Designing a minibinder against ribosomal protein L17

What should a binder place opposite a lone glutamate that shares its surface with arginines and greasy side chains? That glutamate is the most distinctive feature of the site studied here, on the 50S ribosomal protein L17 from Candidatus Tremblaya phenacola. L17 belongs to the large subunit of the bacterial ribosome, and the sequence shown may be only one domain of it.

Target sequence: MKHSLSLKKLNRKTSHRLSLFKNLTHSLITRERIYICFVKAKSLRKVIEPIITHSKKKTVANIRTVMEQLNNESCVRKVFNILGPRYLQTKGGYIHIIKSHIRKGDKAVVSMVELI

The binder is a minibinder of 83 residues, and its helix 2 supplies most of the contacts.

Starting binder sequence: EEEEELSEEEKPTRARLERFARSIYAIYEYYARKGLTRKAKKVRKLYVIFEILSPGMIGNPKKAEELIEFFKKALEKVAKMED

Modelled complex:
């Protein structure tokens, strides 16, 4: 019983993560370099990496999957027409996360997240 | 920036694909104008998918026609949807 509830939480958390990171994902795709706290940067990696991997093959199924995740036509076009071809020969690890500075207000570690 | 130089054989296929893309967009506009929002959204998604796939078909007229036929069937399914 408890294992079943755990599986439901994981599924909801994954869907919730995609929703929460949608704007950050759009910004990373568009600007290719953003500054966010390190904890969010690690989570953003988990969202963007599968998206870039899907973009390597232009198929109806892959495009639909990425469209559902991004819900942003401009970003979908960039991912398939620019990023996918750019990283075609890369086996993963499409971004750098580099700690940049400590934010004075809350002492959060701010990281640069950059497409390689 | 740079436009790919097309052979004489590729120009008709590119034109065919571009005409069909405009037809998809016109269908989207029709549904949007009629307030058929669900149909409009689905056709808009089909348009984006076709736009991404079709440049890769310019060198292969047979694959280009197969792609067009696939999307015609998808558009027919949207047309049969309830509002």

The glutamate is the target's E73. In the starting model the binder's R44 forms a salt bridge with it, and V48 rests against it too. One way along, the binder's E51 pairs with the target's R77. The other way lies a nonpolar stretch, the target's V60, I63 and M67, covered by the binder's I49, with K45 also on M67. I52 reaches K58, I63 and F80; L53 covers K58, T59 and I63; and F70, from helix 3, sits on V60.

Structures and outcomes alike are computed: each verdict is a model's judgement of the interface, and no experiment has tested it. Every substitution is made in the binder, and every residue it touches belongs to the target. Each round starts from the parent sequence, the best design so far, which is replaced only when a round is predicted to do better.

1. Is the binder predicted to bind better or worse after Y to I at position 47 and I to V at position 52? Both are on helix 2. Y47 only grazes the target's R77, while I52 lies against K58, I63 and F80. Worse, the prediction says, and by a wide margin. Yet I47 still grazes R77, V52 still reaches the same three residues, and V48 even picks up M67. The contacts do not account for so large a loss; perhaps the smaller valine fills its space less well. The parent sequence stays.

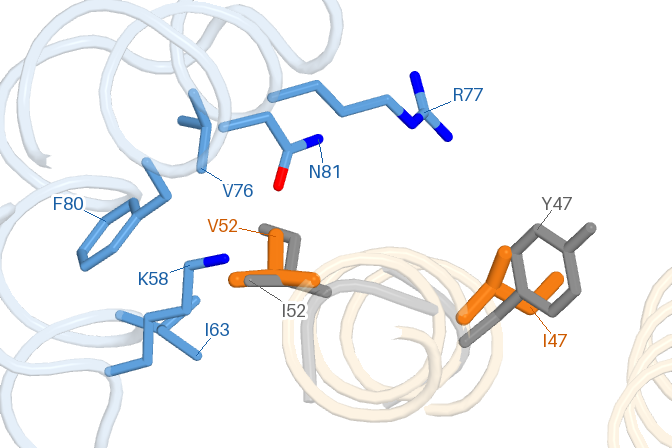
The substitutions I52V and Y47I beside the target's K58, I63, R77 and F80, with the old side chains gray, the new ones orange and the target's residues blue. Each close-up shows one of several predicted models, with close polar atoms joined by dashes; the text goes by what most predictions agree on, which may be fewer bonds.

2. Do K to L at position 45 and L to A at position 53 give this binder better predicted affinity for the target than the parent sequence has? K45 lies on the target's M67, and L53 covers K58, T59 and I63. No, the predicted affinity is poorer. L45 keeps M67, but A53 has only a faint touch on K58 and I63 and loses T59. New contacts from V48, I49 and I52 do not make up the difference. Alanine is probably too small to cover what leucine covered, though the two changes were not separated. The parent sequence is unchanged.

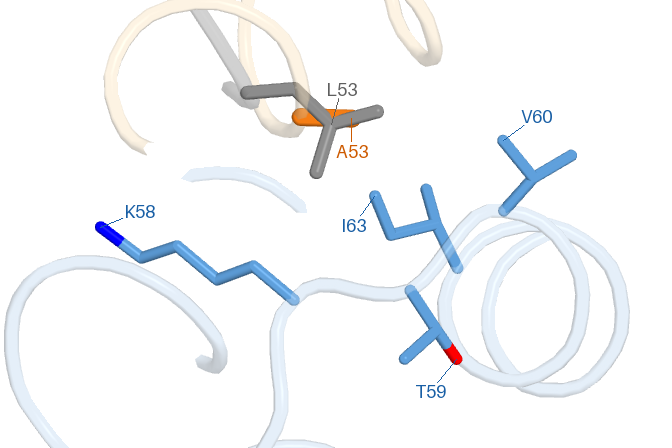
The substitution L53A beside the target's K58, T59, V60 and I63.

3. True or false: R to K at position 44 with I to E at position 49 would cost the binder some of its predicted binding to the target. R44 holds E73 through a salt bridge, and I49 covers V60, I63 and M67. True; a large loss is predicted. K44 nevertheless keeps the salt bridge to E73, and E49 gains one of its own with R64 while still touching I63 and M67. Only V60 drops out of its reach. On paper these charges are well matched, so the contacts leave the result unexplained. The parent sequence stands.

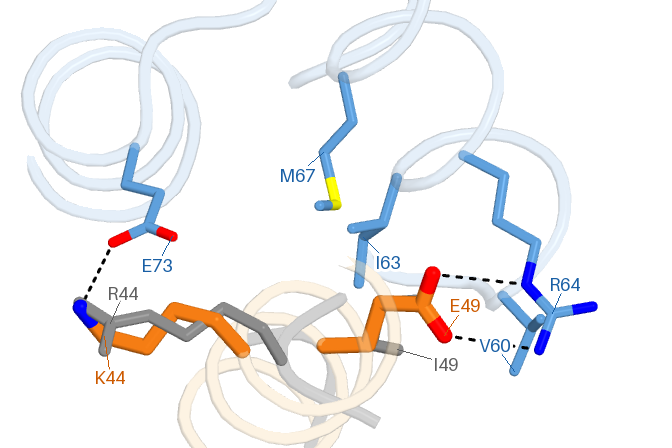
The substitutions I49E and R44K beside the target's V60, I63, R64, M67 and E73.

4. Is predicted binding lost with K to R at position 45 and L to V at position 53? The first residue sits on M67, the second on K58, T59 and I63. No, it is preserved: the predicted binding is about the same. R45 still covers M67 and keeps the positive charge. V53 touches its three old neighbours only lightly, while V48 now reaches M67. Valine, smaller than leucine but still nonpolar, seems to be tolerated in this pairing. A tie is not a gain, so the parent sequence does not change.

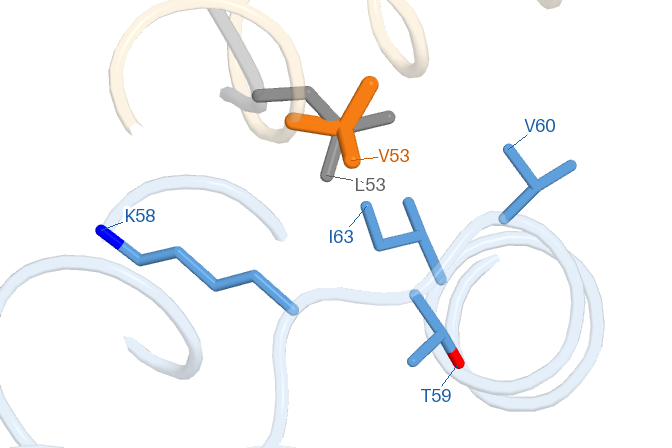
The substitution L53V beside the target's K58, T59, V60 and I63.

5. Would you expect L to Y at position 53 and F to Y at position 70 to loosen this binder's hold on the target? L53 covers K58, T59 and I63; F70, on helix 3, covers V60. Yes, the hold is predicted to loosen. Y53 keeps all its neighbours and adds V60, but Y70 leaves V60 and merely brushes R64. I49 and I52 pick up contacts with R64 and V76, and V48 one with M67. The loss of F70's nonpolar contact is a plausible cause, though the pair was judged together. The parent sequence is kept.

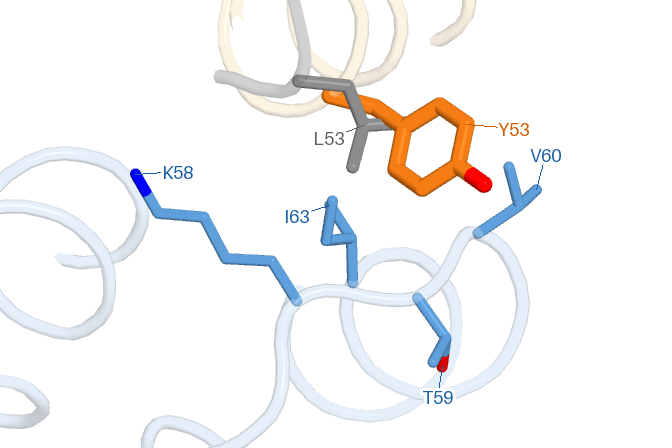
The substitution L53Y beside the target's K58, T59, V60 and I63.

6. What is the expected binding outcome of V to W at position 48 with F to L at position 70, relative to the parent sequence? V48 rests on E73, and F70 on V60. Likely much impaired, by this prediction. The model settles on no dependable arrangement, so there are no new contacts to read. Tryptophan is far larger than valine and may not fit beside E73, but the change at 70 could share the blame. The parent sequence remains in place.

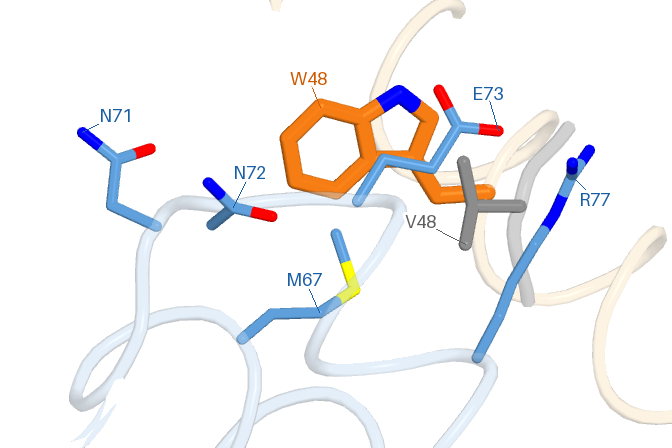
The substitution V48W beside the target's M67, E73 and R77.

7. Is the binder predicted to bind better or worse after S to R at position 23 and I to E at position 49? S23, on helix 1, has no steady contact with the target; I49 covers V60, I63 and M67. Better, according to the prediction. R23 still makes no steady contact. E49 gives up V60, keeps I63 and M67, and forms a salt bridge with R64, where opposite charges offer a reasonable explanation. The same glutamate appeared in round 3 beside R44K and fared badly, so its company matters. Both substitutions are carried forward, and this design becomes the parent sequence.

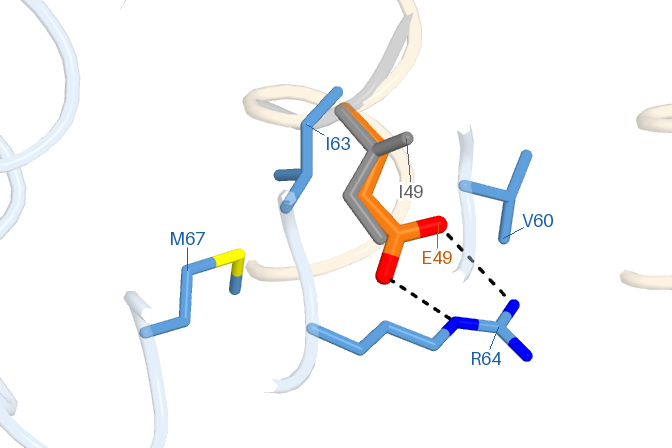
The substitution I49E beside the target's V60, I63, R64 and M67.

8. Do I to M at position 52 and L to I at position 53 give this binder better predicted affinity for the target than the parent sequence has? I52 touches K58, I63 and F80, and L53 now covers V60 as well as K58, T59 and I63. No, the predicted affinity is much poorer. No trustworthy pose emerges, so the new contacts are unknown. All four side chains are nonpolar, which suggests that shape, not polarity, is the problem. The parent sequence stays.

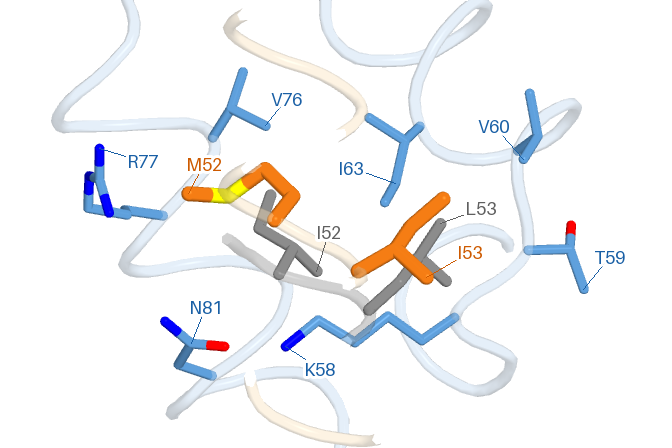
The substitutions I52M and L53I beside the target's K58, T59, V60, I63 and V76.

9. True or false: L to E at position 53 with F to Y at position 70 would cost the binder some of its predicted binding to the target. L53 covers K58, T59, V60 and I63, and F70 covers V60. True, and the predicted loss is large. The model gives no reliable placement for either new side chain. A charged glutamate is probably a poor neighbour for V60 and I63, even with K58 close by. F70Y was also present in round 5's smaller loss, so the blame cannot be divided cleanly. The parent sequence holds.

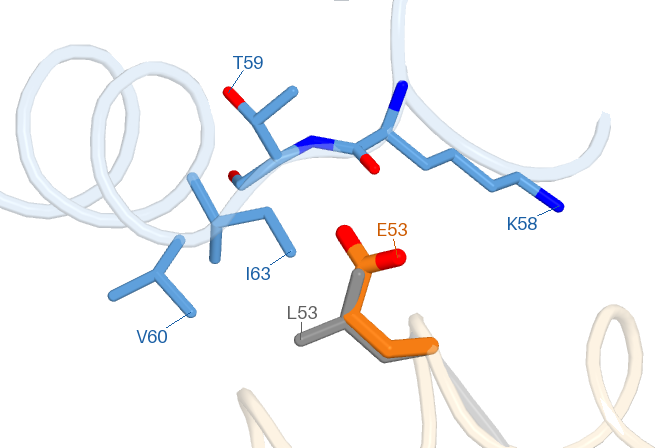
The substitution L53E, laid onto the earlier design's pose, beside the target's K58, T59, V60 and I63.

10. Is predicted binding lost with V to K at position 48 and E to T at position 51? V48 rests on E73; E51 pairs with R77 through a salt bridge. Yes, binding is predicted to decline sharply. A lysine near E73 sounds attractive, but the model finds no pose it can support. One possible reason is charge: the pair adds a positive group and removes a negative one close to the positive R77. The parent sequence is retained.

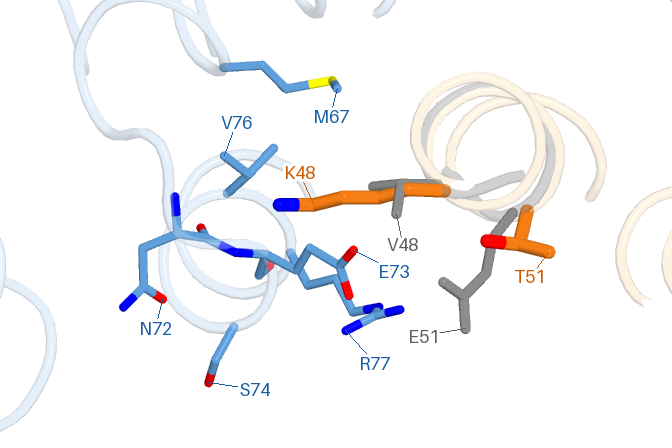
The substitutions E51T and V48K, laid onto the earlier design's pose, beside the target's M67, E73, V76 and R77.

11. Would you expect E to R at position 51 and I to V at position 52 to loosen this binder's hold on the target? E51 has its salt bridge to R77, and I52 its contacts with K58, I63 and F80. Yes, the hold is predicted to loosen greatly. The modelled interface is too uncertain to read. Arginine facing arginine should repel, which fits the result, but I52V was also part of round 1's heavy loss. The parent sequence carries on.

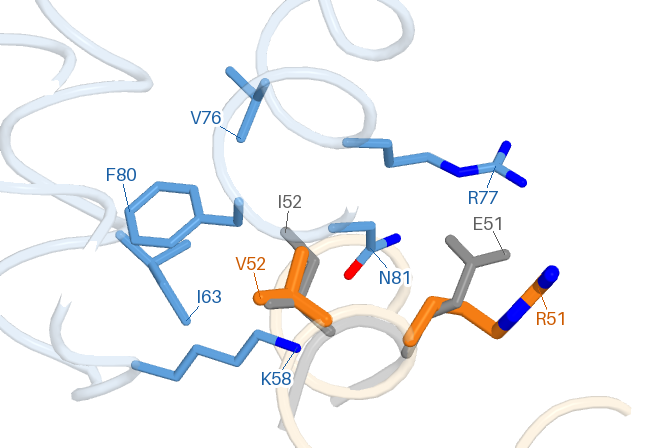
The substitutions I52V and E51R beside the target's K58, I63, R77 and F80.

12. What is the expected binding outcome of K to W at position 45 with E to T at position 51, relative to the parent sequence? K45 lies on M67, and E51 is paired with R77. Likely comparable, the prediction says. W45 stays on M67, and T51 replaces the salt bridge with a hydrogen bond to R77. R44 is also no longer crowded by R77, a positive charge like its own. A polar link to R77 may partly stand in for the charged one, or the tryptophan may compensate. The parent sequence stays as it was.

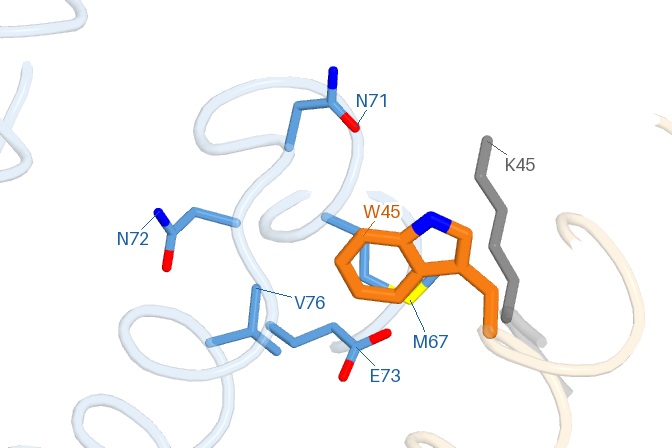
The substitution K45W beside the target's M67, E73 and V76.

13. Is the binder predicted to bind better or worse after K to R at position 45 and E to N at position 51? The old residues again touch M67 and R77. Worse, apparently, in the model's view. R45 holds on to M67, but N51 has no steady contact with the target. R44 again escapes the like charge of R77, without rescuing the design. Since R45 was tolerated in round 4, the lost link to R77 is the likelier cause, though not a proven one. The parent sequence is unaltered.

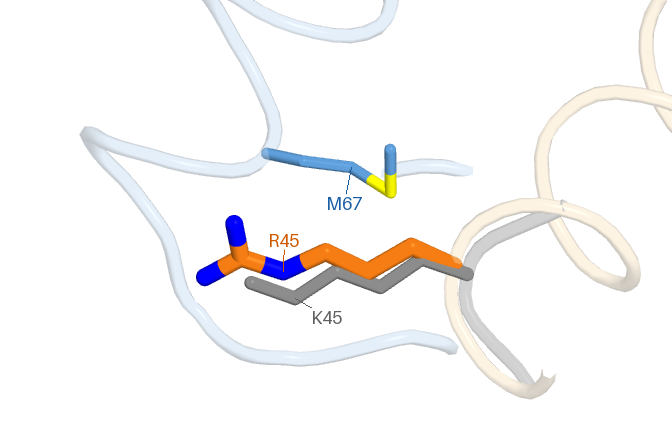
The substitution K45R beside the target's M67.

14. Do E to P at position 51 and I to V at position 52 give this binder better predicted affinity for the target than the parent sequence has? These are the residues that meet R77 on one side and K58, I63 and F80 on the other. No, the predicted affinity is far poorer. No believable pose is available. Proline carries no charge for R77 and tends to disrupt helices, and this position lies within helix 2. The valine may contribute as well. The parent sequence stands.

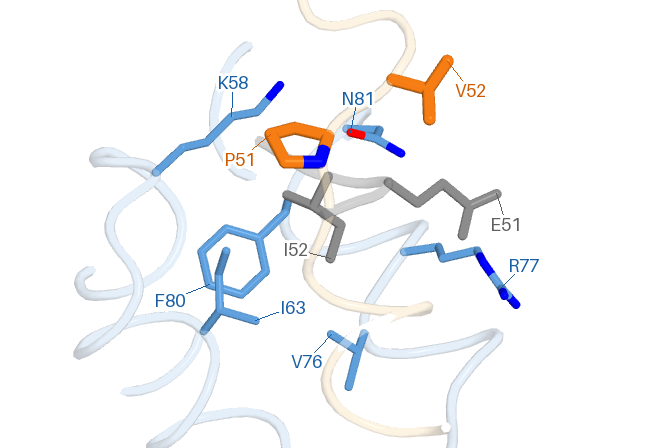
The substitutions I52V and E51P, laid onto the earlier design's pose, beside the target's K58, I63, R77 and F80.

15. True or false: R to K at position 44 with E to W at position 51 would cost the binder some of its predicted binding to the target. R44 has its salt bridge to E73, with R77 close by; E51 has its own to R77. True; the predicted loss is large. The new contacts cannot be read with any confidence. Tryptophan is bulky and has no negative charge to offer R77, a likely part of the trouble, while R44K may add to it. The parent sequence remains.

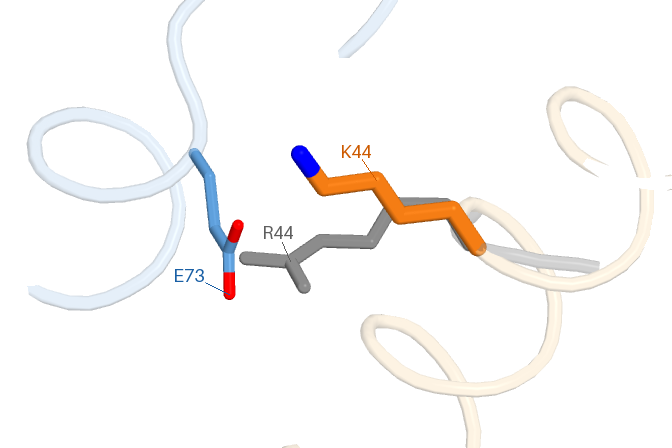
The substitution R44K beside the target's E73.

16. Is predicted binding lost with E to D at position 51 and I to T at position 52? The pair starts with a salt bridge to R77 and contacts with K58, I63 and F80. Yes, a steep decline is predicted. The model offers no firm pose. Aspartate keeps the negative charge, so suspicion leans towards threonine, which is smaller and more polar than isoleucine beside I63 and F80. Aspartate is also shorter than glutamate, however, and may reach R77 less well. The parent sequence is kept.

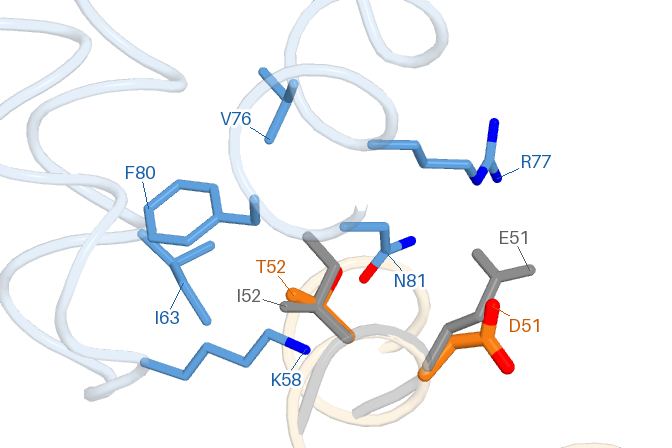
The substitutions I52T and E51D, laid onto the earlier design's pose, beside the target's K58, I63, R77 and F80.

17. Would you expect R to K at position 44 and F to L at position 70 to loosen this binder's hold on the target? R44 is bridged to E73, and F70 covers V60. Yes, and the predicted loosening is large. K44 keeps both its contact and its salt bridge with E73, and V48 gains R77, but L70 makes only slight contact with V60. Leucine is smaller than phenylalanine and may cover V60 less fully. That alone hardly explains the size of the loss. The parent sequence does not move.

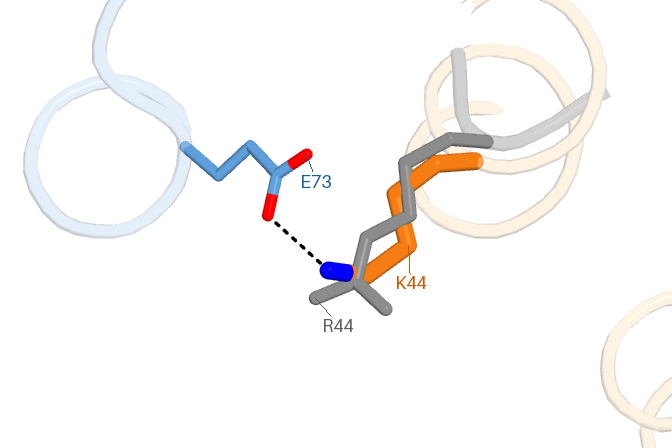
The substitution R44K beside the target's E73.

18. What is the expected binding outcome of E to I at position 49 with F to R at position 70, relative to the parent sequence? E49 touches I63 and M67 and is bridged to R64; F70 covers V60. Likely comparable, by this prediction. I49, the starting residue restored, covers V60, I63, R64 and M67 but has no salt bridge. R70 still lies against V60. Wider nonpolar contact may offset the lost charge pair, and the arginine does no visible harm in this company. The parent sequence is not replaced.

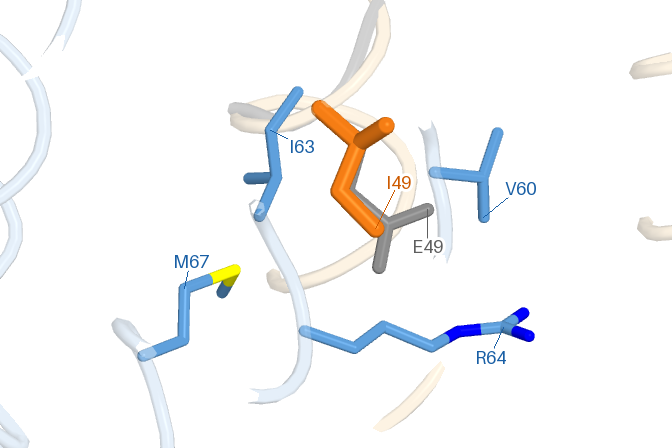
The substitution E49I beside the target's V60, I63, R64 and M67.

19. Is the binder predicted to bind better or worse after F to Y at position 71 and E to N at position 82? F71 is on helix 3 and E82 in a loop near the chain's end; neither has a steady contact with the target. Better, the prediction says. Y71 now brushes V60, and N82 still touches nothing steadily. Tyrosine keeps the aromatic ring and adds a polar group, but so light a contact explains little, and the two changes were not tested apart. Both are carried forward.

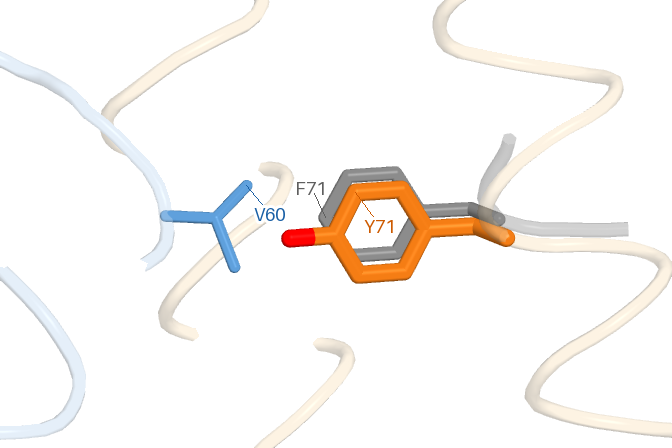
The substitution F71Y beside the target's V60.

This last design is the best of the series. It differs from the start by S23R, I49E, F71Y and E82N, and it is predicted to bind far better than the starting sequence, through an interface modelled with confidence.

Final binder sequence: EEEEELSEEEKPTRARLERFARRIYAIYEYYARKGLTRKAKKVRKLYVEFEILSPGMIGNPKKAEELIEFYKKALEKVAKMND

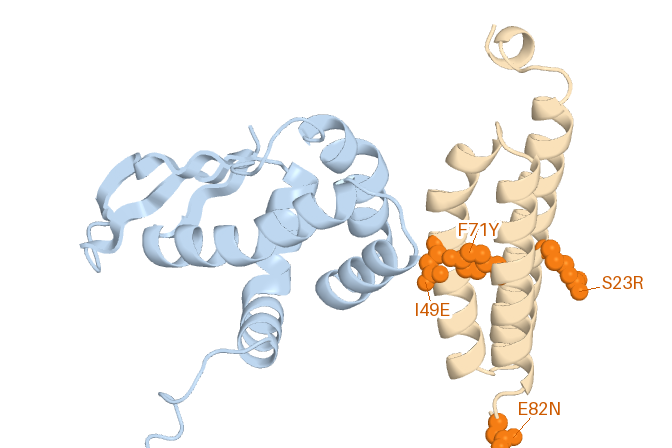
The whole final complex, with the target pale blue, the binder pale orange and the side chains that differ from the start shown as orange spheres.

So what do the predictions favor against this target? Opposite E73, a positive side chain at position 44, with arginine the safer choice: lysine kept the salt bridge in two rounds, yet all three that included it were predicted to lose heavily, always with a partner change. Beside it, position 48 favors the small, nonpolar valine; tryptophan and lysine both came with large predicted losses.

Opposite R77, position 51 favors glutamate. Threonine held level once, beside W45, and failed beside K48. Arginine, proline, tryptophan, asparagine and aspartate all appeared in losing pairs.

For the nonpolar ground around I63 and F80, position 52 favors isoleucine; every round that changed it, to valine, methionine or threonine, was predicted to lose heavily. Position 53 favors leucine over K58, T59 and I63. Valine passed in one pairing, while alanine, tyrosine, isoleucine and glutamate came with losses.

Some positions look more forgiving. At 45, over M67, lysine, arginine and tryptophan all seem able to serve. At 49, glutamate for R64 and isoleucine for the nonpolar patch both have support. At 70, what seems to count is firm contact with V60: phenylalanine provides it, arginine kept it in a round that held level, and tyrosine and leucine appeared only in rounds that lost.

Avoid, then, a positive charge at position 51 facing R77, a negative one at position 53 beside V60 and I63, and reshaping at position 52. Treat the gains that came with S23R, F71Y and E82N as predictions that those residues' own contacts do not explain.